Mutating a nanobody against Staphylococcus MazF

The nanobody covers a patch of the Staphylococcus endoribonuclease MazF made of several strands and the loops beside them. The strands present a mix of hydrophobic and charged side chains, while one flanking loop is rich in glycine, lysine and arginine.

Target sequence: MVEQYKIIDVNLDPILGREKGKYRPCVVLSRTSFNDKTSLVWVSPITSRPVKYPTDVALKTMEHHIKGTIDVGQIRTLDLSTRHYRVVDSVSHEVMHKIDDIITNILKIESPQRHL

Starting nanobody: EVQLVESGGGVVQPGGSLRLSCAASGFTFDDYRMSWVRQAPGKGPEWVSWILSEGLGSFYADSVKGRFTISRDNSKNTLYLQMNSLRPEDTALYYCARDIIVNQKPVPDYSSQGTLVTVSS

A model of the two together, with the target as the first chain:
């Protein structure tokens, strides 16, 4: 199965028995062990729009093949057992840490507001 | 209907340059990866370059790295291949393709007719 922080070019609109539809590069966020066990991946899309939101990350990759902005705030679950995809690059270590920080902060247990 | 129409082939001396164009119609061009494929006489097809949707990434066969540049203009639905420092071994029929992915491999589902590029002294 696909490893964490690989970049996959994946069909987002699969039709059973057909491979046509929208293709988009996405960063695999979920751990390799989760991906292997479930055949699911959590992904964020890469787009050509510039960095705008606090959850956006400018992409840097290990092979320098892919550019753009990672929309870390837009997480999707994909079933890769039913989808056509190809690994095209990997996220750089610097960017891995930025993504990890963003996701961790989004999912952090919210502290109760003090009323006083 | 999906249509791909290429242009820009011809005869050029070694070390010369050519720019191929591929006009696309009948589908949402921005949504697809596109490629250039060449076939030399008596040989099988070779994917020489391909480009992701929105131009987010470009890839090249080792035989053409540093000499060829793929690009796309999504406002004109046009794919380009700039070929520099051409060599006799680049002589081939060149065609553009819309790719899908089957079993983690690119597969053309529509191709242009092809344009001949001849590099000779």
């Amino acid at each position: 199965m696909v490893e964490q922080y690989k970049i996959i070019d994946v069909n987002l609109d699969p039709i059973l028995g057909r491979e046509k539809g929208k293709y988009r590069p996405c960063v695999v966020l979920s751990r390799t062990s989760f991906n292997d066990k479930t055949s699911l991946v959590w992904v964020s899309p890469i787009t050509s729009r510039p960095v705008k939101y606090p959850t956006d990350v400018a992409l840097k990759t290990m092979e320098h093949h892919i550019k753009g902005t990672i929309d870390v705030g837009q997480i999707r679950t994909l079933d890769l057992s039913t989808r056509h995809y190809r690994v095209v690059d990997s996220v750089s270590h610097e960017v891995m840490h930025k993504i990890d920080d963003i996701i961790t902060n989004i999912l952090k247990i919210e502290s109760p507001q003090r009323h006083l | 209907e999906v249509q791909l129409v290429e242009s820009g082939g011809g005869v050029v001396q070694p070390g010369g340059s050519l720019r191929l164009s591929c006009a696309a119609s009948g589908f949402t061009f921005d949504d697809y990866r596109m490629s250039w494929v060449r076939q030399a006489p008596g040989k099988g097809p070779e994917w020489v370059s391909w480009i992701l949707s929105e131009g987010l990434g470009s890839f090249y066969a080792d035989s053409v790295k540093g000499r060829f540049t793929i690009s796309r203009d999504n406002s004109k639905n046009t794919l380009y291949l700039q070929m520099n420092s051409l060599r006799p071994e680049d002589t081939a029929l060149y065609y553009c393709a819309r790719d899908i992915i089957v079993n983690q491999k690119p597969v053309p589902d529509y191709s242009s007719q092809g344009t001949l590029v001849t590099v000779s002294s």

All structures and binding effects described here are computed, and none has been measured. Numbering runs sequentially along each chain and follows no antibody scheme. A script picks the mutations, making each variant from the best design so far, called the parent. Mutated residues always belong to the binder.

The first variant is E54M, in CDR2. E54 forms a salt bridge with target R24 and hydrogen bonds with the side chain and backbone of target S48. The mutation is predicted to leave the stability of the complex about the same, so the starting design remains the parent. M54 gives up those polar contacts and rests against R24, while binder D31 picks up a salt bridge to that arginine, which may compensate.

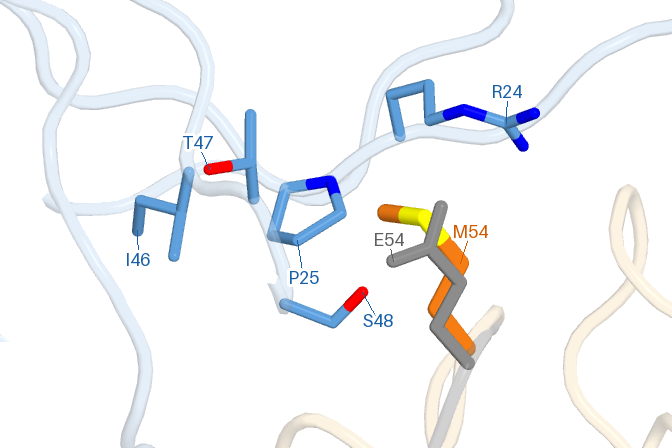
E54M near target R24 and S48, with the old side chain gray, the new one orange and target residues blue. The close-ups each come from a single predicted structure, whose polar contacts are dashed; the description keeps to bonds found in a majority of the models.

S58D+F59L changes the end of CDR2, where S58 grazes target H65 and F59 lies against H65, I66 and V88. Predicted stability hardly moves, and the parent stays. D58 makes a backbone hydrogen bond with H65, and L59 keeps only the H65 contact. The new bond may offset the lost packing.

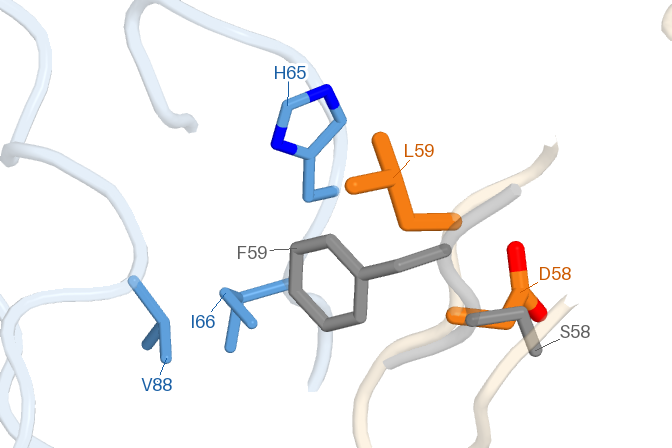
S58D and F59L with target H65, I66 and V88.

Next is L56I+S58A+Q104G. L56, in CDR2, nestles against target P25, I46, T47 and S48 and pairs its backbone with K67. S58 brushes target H65, and Q104, in CDR3, touches target Y85 and has a backbone hydrogen bond with R86. The set is predicted to be neutral and is not kept. I56 retains its contacts except T47, A58 still brushes H65, and G104 keeps the R86 bond, suggesting that the essentials survive.

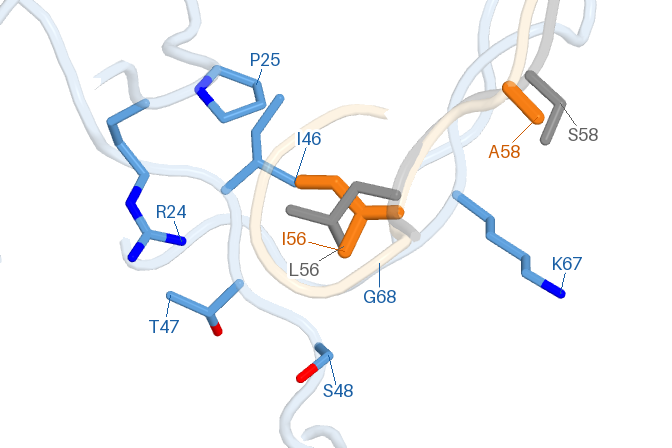
L56I and S58A with target P25, I46, S48 and K67.

E54K+L56V alters both the glutamate paired with target R24 and the leucine on the P25 and I46 patch. No real change in stability is predicted, and the parent stands. K54 lies against R24 despite their like charges, while V56 holds the leucine's contacts and adds target I66. Together with E54M, this implies that the salt bridge from position 54 contributes little in the starting design.

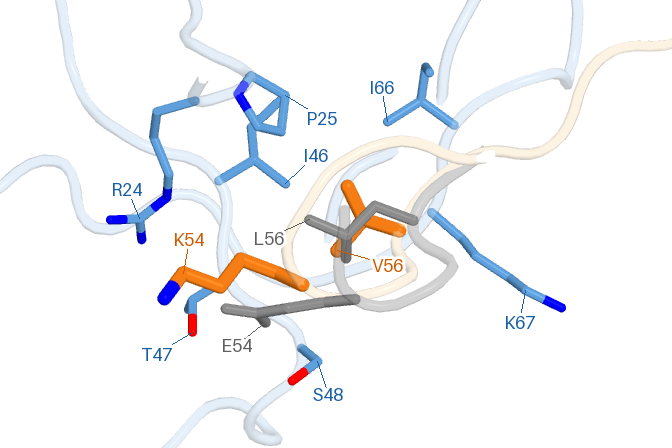
E54K and L56V with target R24, P25, I46 and I66.

L56I+V102I+Q104G revisits the P25 patch and the Y85 contact, and also replaces V102, a CDR3 residue touching target E19. The complex is predicted to be about as stable as the parent, which is retained. I56 trades target T47 for I66, I102 still meets E19, and G104 keeps its backbone bond to R86. The patch appears to accept several branched aliphatic side chains.

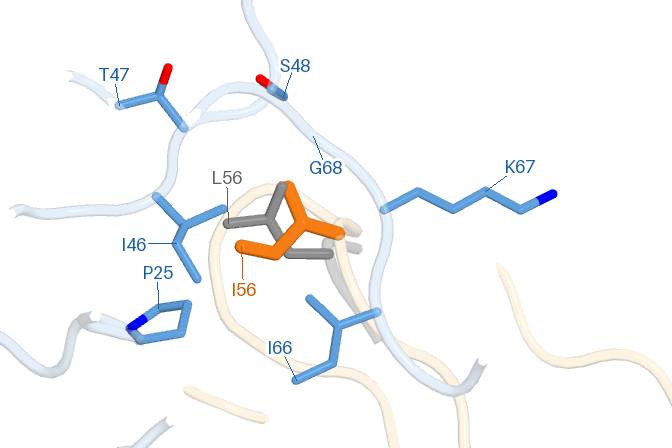
L56I with target P25, I46, S48 and I66.

In D31F+V102I, the valine beside target E19 changes along with D31 in CDR1, which leans on target K22 and pairs its backbone with Y23. This pair is predicted to stabilize the complex and becomes the parent. F31 keeps the same partners, while I102 leaves E19 and just reaches target H84. A phenyl ring may cover the hydrocarbon stem of K22 better than aspartate does, though neither mutation is tested alone.

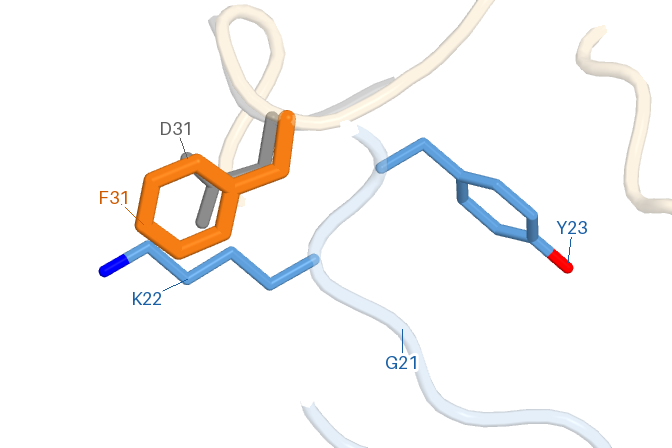
D31F with target G21, K22 and Y23.

S58I+F59L+N103T follows. In this parent, S58 pairs its backbone with target H65, F59 contacts H65 and I66, and N103 in CDR3 has a backbone hydrogen bond with target H84. The combination is predicted to destabilize the complex greatly and is dropped. No reliable binding arrangement emerges, so contacts cannot explain it. Since F59L was tolerated earlier, the beta-branched residues at 58 and 103 are possible culprits.

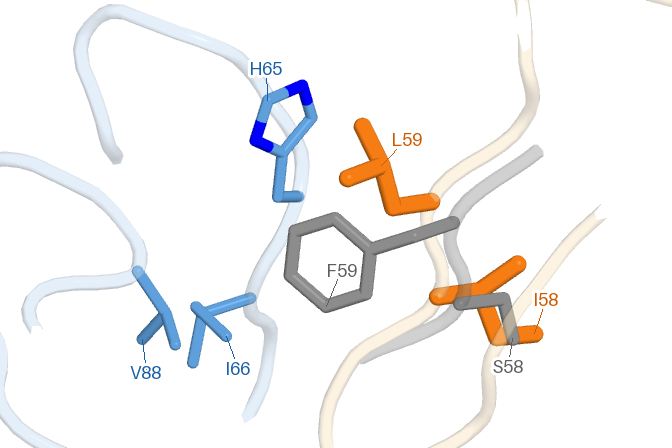
S58I and F59L with target H65, I66 and V88.

Y32W+S53G+D109A spans all three CDRs. Y32 sits against target G21 and Y23 and bonds to the G21 backbone, S53 bonds to the Y23 backbone, and D109 has no lasting target contact. The prediction is a less stable complex, so the parent stays. W32 extends to target K20 but lacks the G21 bond, and neither G53 nor A109 holds a contact. Losing the serine hydroxyl could be the cost, although an effect of D109A on CDR3 shape is also possible.

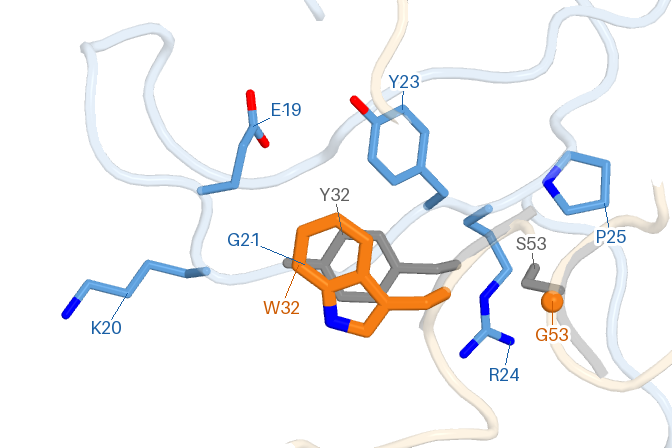
Y32W and S53G with target K20, G21 and Y23.

P106Q replaces a CDR3 proline resting on target R86. It is predicted to stabilize the complex and is carried forward. Q106 keeps the packing and adds a hydrogen bond to R86. Elsewhere, binder R33 regains a salt bridge with target D9, and binder Q104 loses its R86 bond. An amide can accept a hydrogen bond from arginine where a proline ring cannot, which plausibly helps.

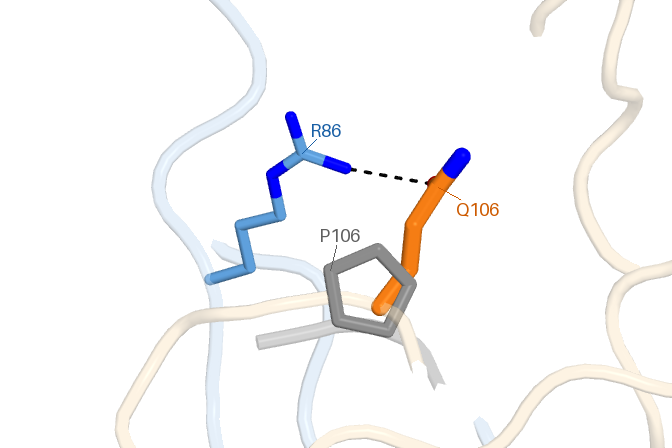
P106Q with target R86.

Then comes Y32W+I100R+K105E. Y32 now bonds to the backbone of target E19, K20 and G21 and lies against G21 and Y23. In CDR3, I100 only skims target Y23, and K105 has no steady partner. Together the mutations are predicted to stabilize the complex, giving a new parent. W32 covers K20, G21 and Y23 and keeps the G21 bond. R100 lies along target R18 and bonds to the backbone of R18 and K20, E105 stays out of contact, and binder Q106 loses its hydrogen bond to R86. Arginine probably suits this positively charged loop because it can reach the backbone carbonyls, but its share of the gain is not isolated.

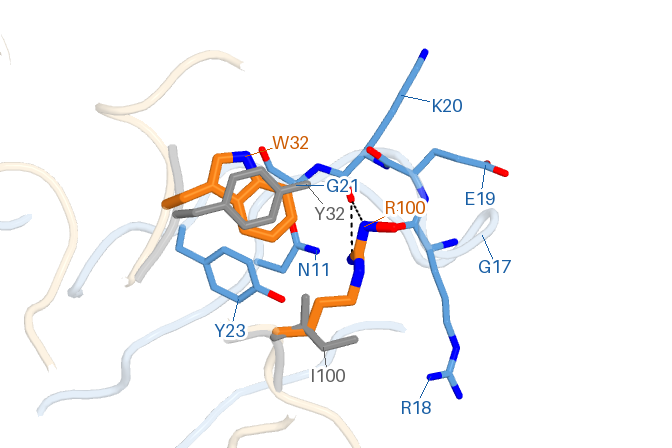
Y32W and I100R with target R18, K20, G21 and Y23.

E54Y+I101Q replaces the partner of target R24 and S48, along with a CDR3 isoleucine seated among target D9, Y23, H84, Y85 and R86. Strong destabilization is predicted, and the variant is discarded. It cannot be placed on the target with confidence. Because position 54 has tolerated other changes, a polar amide in the isoleucine's pocket is the likelier problem, though tyrosine's bulk may contribute.

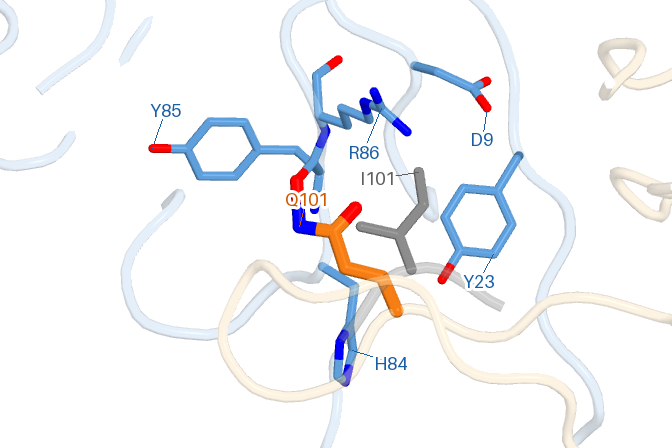
I101Q with target D9, Y23, H84, Y85 and R86.

F31D+R33H+R100E exchanges the ring on target K22, the arginine paired with target D9 and the arginine holding the R18 and K20 backbone. The set is predicted to destabilize the complex severely and is not kept. Its binding geometry is uncertain. Chemically, glutamate cannot donate hydrogen bonds to carbonyls, and histidine is a shorter, mostly neutral partner for D9, so several losses may add up.

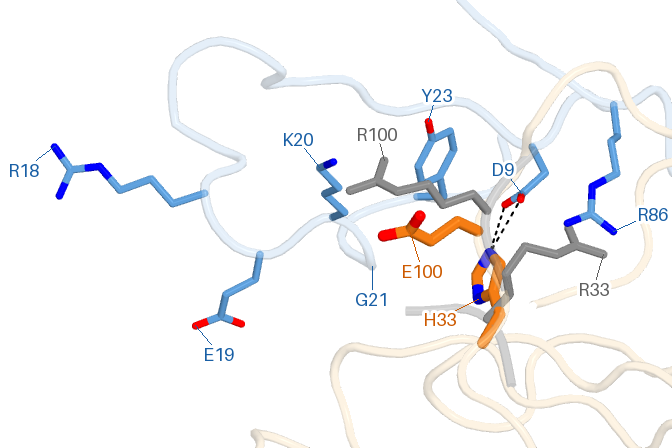
R33H and R100E with target D9, R18, K20 and R86.

With F31M+S53D+L56F, the contacts involved are target K22, the Y23 backbone and the P25 patch, respectively. The modelled complex is far less stable, and the parent remains. There is no dependable structure to inspect. Aspartate may be a poor substitute for a hydroxyl beside the backbone, and phenylalanine may not fit where leucine does.

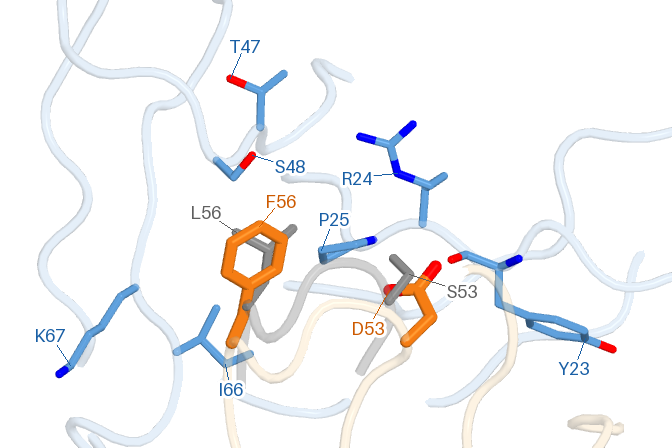
S53D and L56F with target Y23, P25, S48 and I66.

F59V+N103H changes the ring spanning target H65, I66 and V88 and the asparagine with a backbone bond to target H84. This pair is predicted to destabilize the complex sharply and is set aside. V59 reaches only H65, while H103 preserves the H84 bond. Lost hydrophobic contact may matter, but L59 shed the same contacts in a neutral variant, so that is an incomplete explanation.

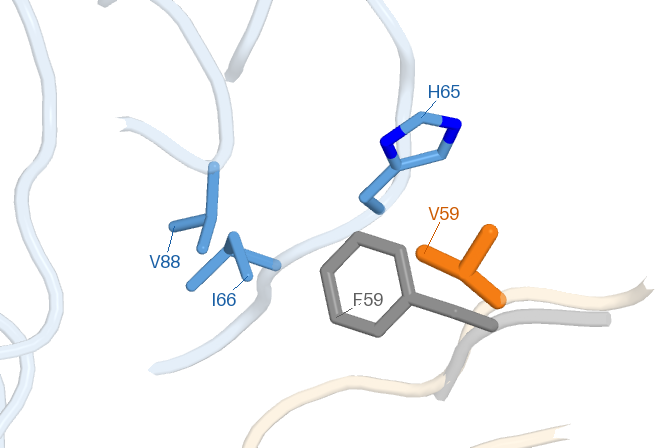
F59V with target H65, I66 and V88.

G55Q+I101F involves a CDR2 glycine that grazes target K67 and the isoleucine between target Y23 and Y85. A large loss of stability is predicted, leaving the parent in place. No trustworthy pose results. The pocket may be too tight for a ring, or the CDR2 turn may need the backbone freedom of glycine.

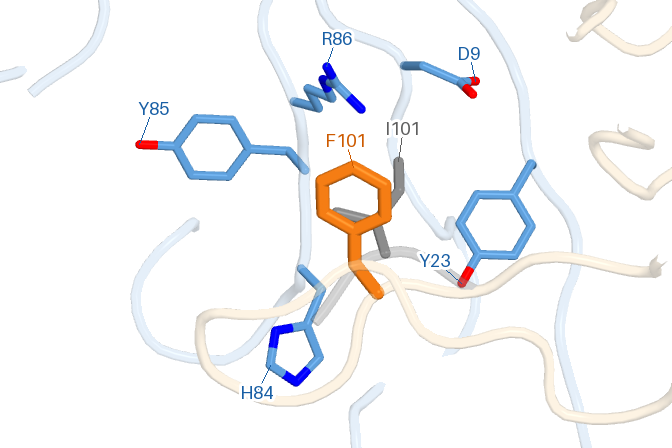
I101F, overlaid on the parent's pose, with target D9, Y23, H84, Y85 and R86.

In S58M+R100S+I102L, the outgoing S58 bonds to the backbone of target H65, R100 grips the R18 and K20 backbone, and I102 lightly touches target H84. The variant is predicted to destabilize the complex greatly and is dropped. M58 and S100 lose those bonds, L102 remains marginal, and binder N103 loses its H84 bond. Loosening several edges of the interface at once probably accounts for the result.

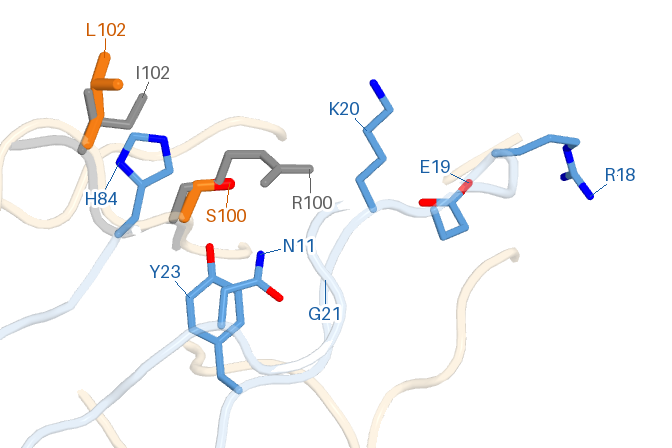
R100S and I102L with target R18, K20, Y23 and H84.

F31V+R98H swaps the ring on target K22 and an arginine at the base of CDR3 that scarcely reaches target R18. Predicted stability falls steeply, so the parent is kept. V31 has the same partners as F31, and H98 has none that persist. Binder R100 loses its R18 bond, and binder S58 its H65 bond. R98 may support the shape of CDR3, though the smaller side chain at 31 could also be responsible.

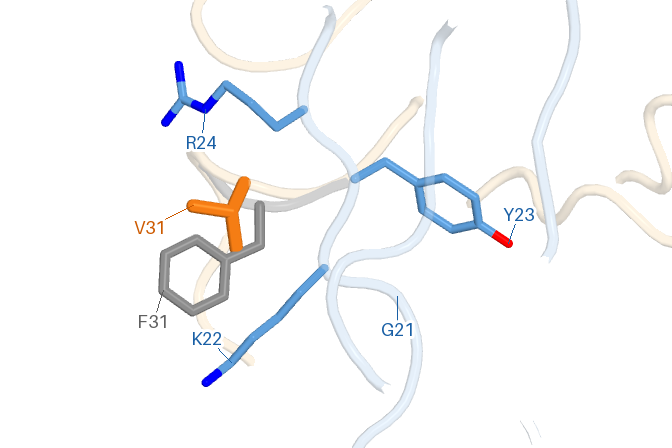
F31V with target G21, K22, Y23 and R24.

L56Y+S58Q replaces the leucine on the target's P25 patch and the serine paired with target H65. These mutations are predicted to destabilize the complex strongly and are not adopted. Both new residues keep the old contacts, so the local picture explains little. Binder W32, E54 and R100 lose contacts with target K20, S48 and R18, respectively, hinting that the added bulk shifts the nanobody.

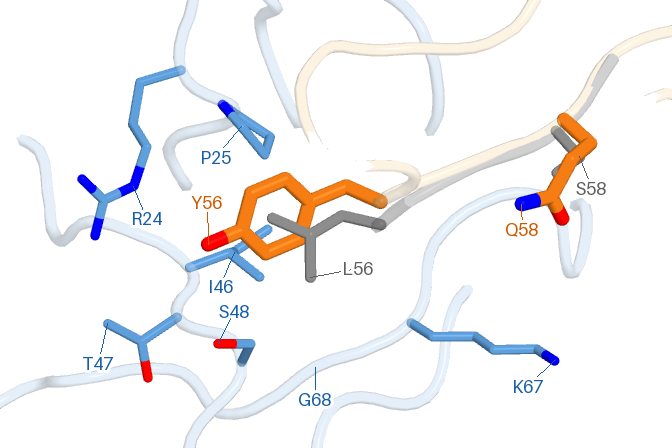
L56Y and S58Q with target P25, I46, S48 and K67.

L56K changes only the leucine against target P25, I46, T47 and S48. By itself it is predicted to destabilize the complex greatly, and the parent stays. No confident placement is found. The likely reason is the cost of burying a charge on a largely nonpolar patch.

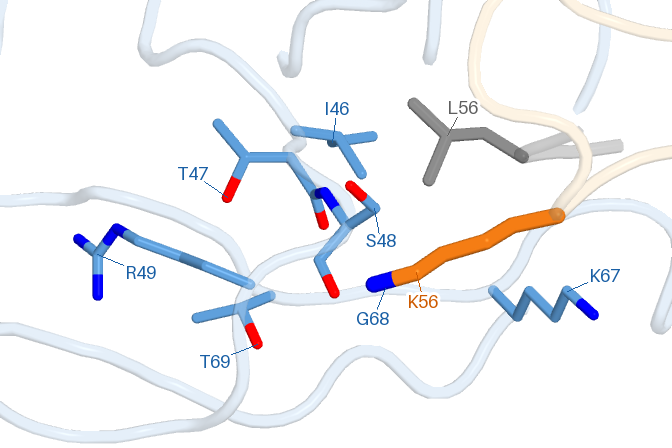
L56K, overlaid on the parent's pose, with target I46, T47, S48 and K67.

The best design is D31F+Y32W+I100R+V102I+K105E+P106Q. It is predicted to form a far more stable complex than the starting nanobody, with moderate confidence in the modelled interface.

Final sequence: EVQLVESGGGVVQPGGSLRLSCAASGFTFDFWRMSWVRQAPGKGPEWVSWILSEGLGSFYADSVKGRFTISRDNSKNTLYLQMNSLRPEDTALYYCARDRIINQEQVPDYSSQGTLVTVSS

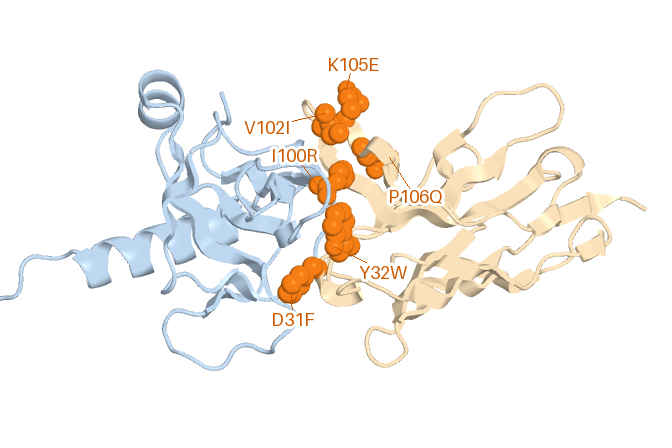
The whole final complex, with the target pale blue, the binder pale orange and side chains that differ from the start as orange spheres.

Against this surface, the predictions favor branched aliphatic side chains at two binder positions: leucine, isoleucine or valine at 56, on target P25 and I46, and isoleucine at 101, between target Y23 and Y85. Along the target stretch from R18 to Y23, they favor aromatic residues at 31 and 32, with an arginine at 100 to bond to the backbone, although these gains come from combined mutations. Glutamine at 106, near target R86, is the only gain shown in isolation. The best design also keeps R33 opposite target D9, S53 at the Y23 backbone and F59 over H65, I66 and V88, while position 54 looks more forgiving than its salt bridge suggests.

The clearest thing to avoid is lysine at 56. With less certainty, because other mutations accompany them, the predictions also disfavor aromatic rings at 56, bulky residues at 58, glutamine or phenylalanine at 101, serine or glutamate at 100, and replacing S53 or R98.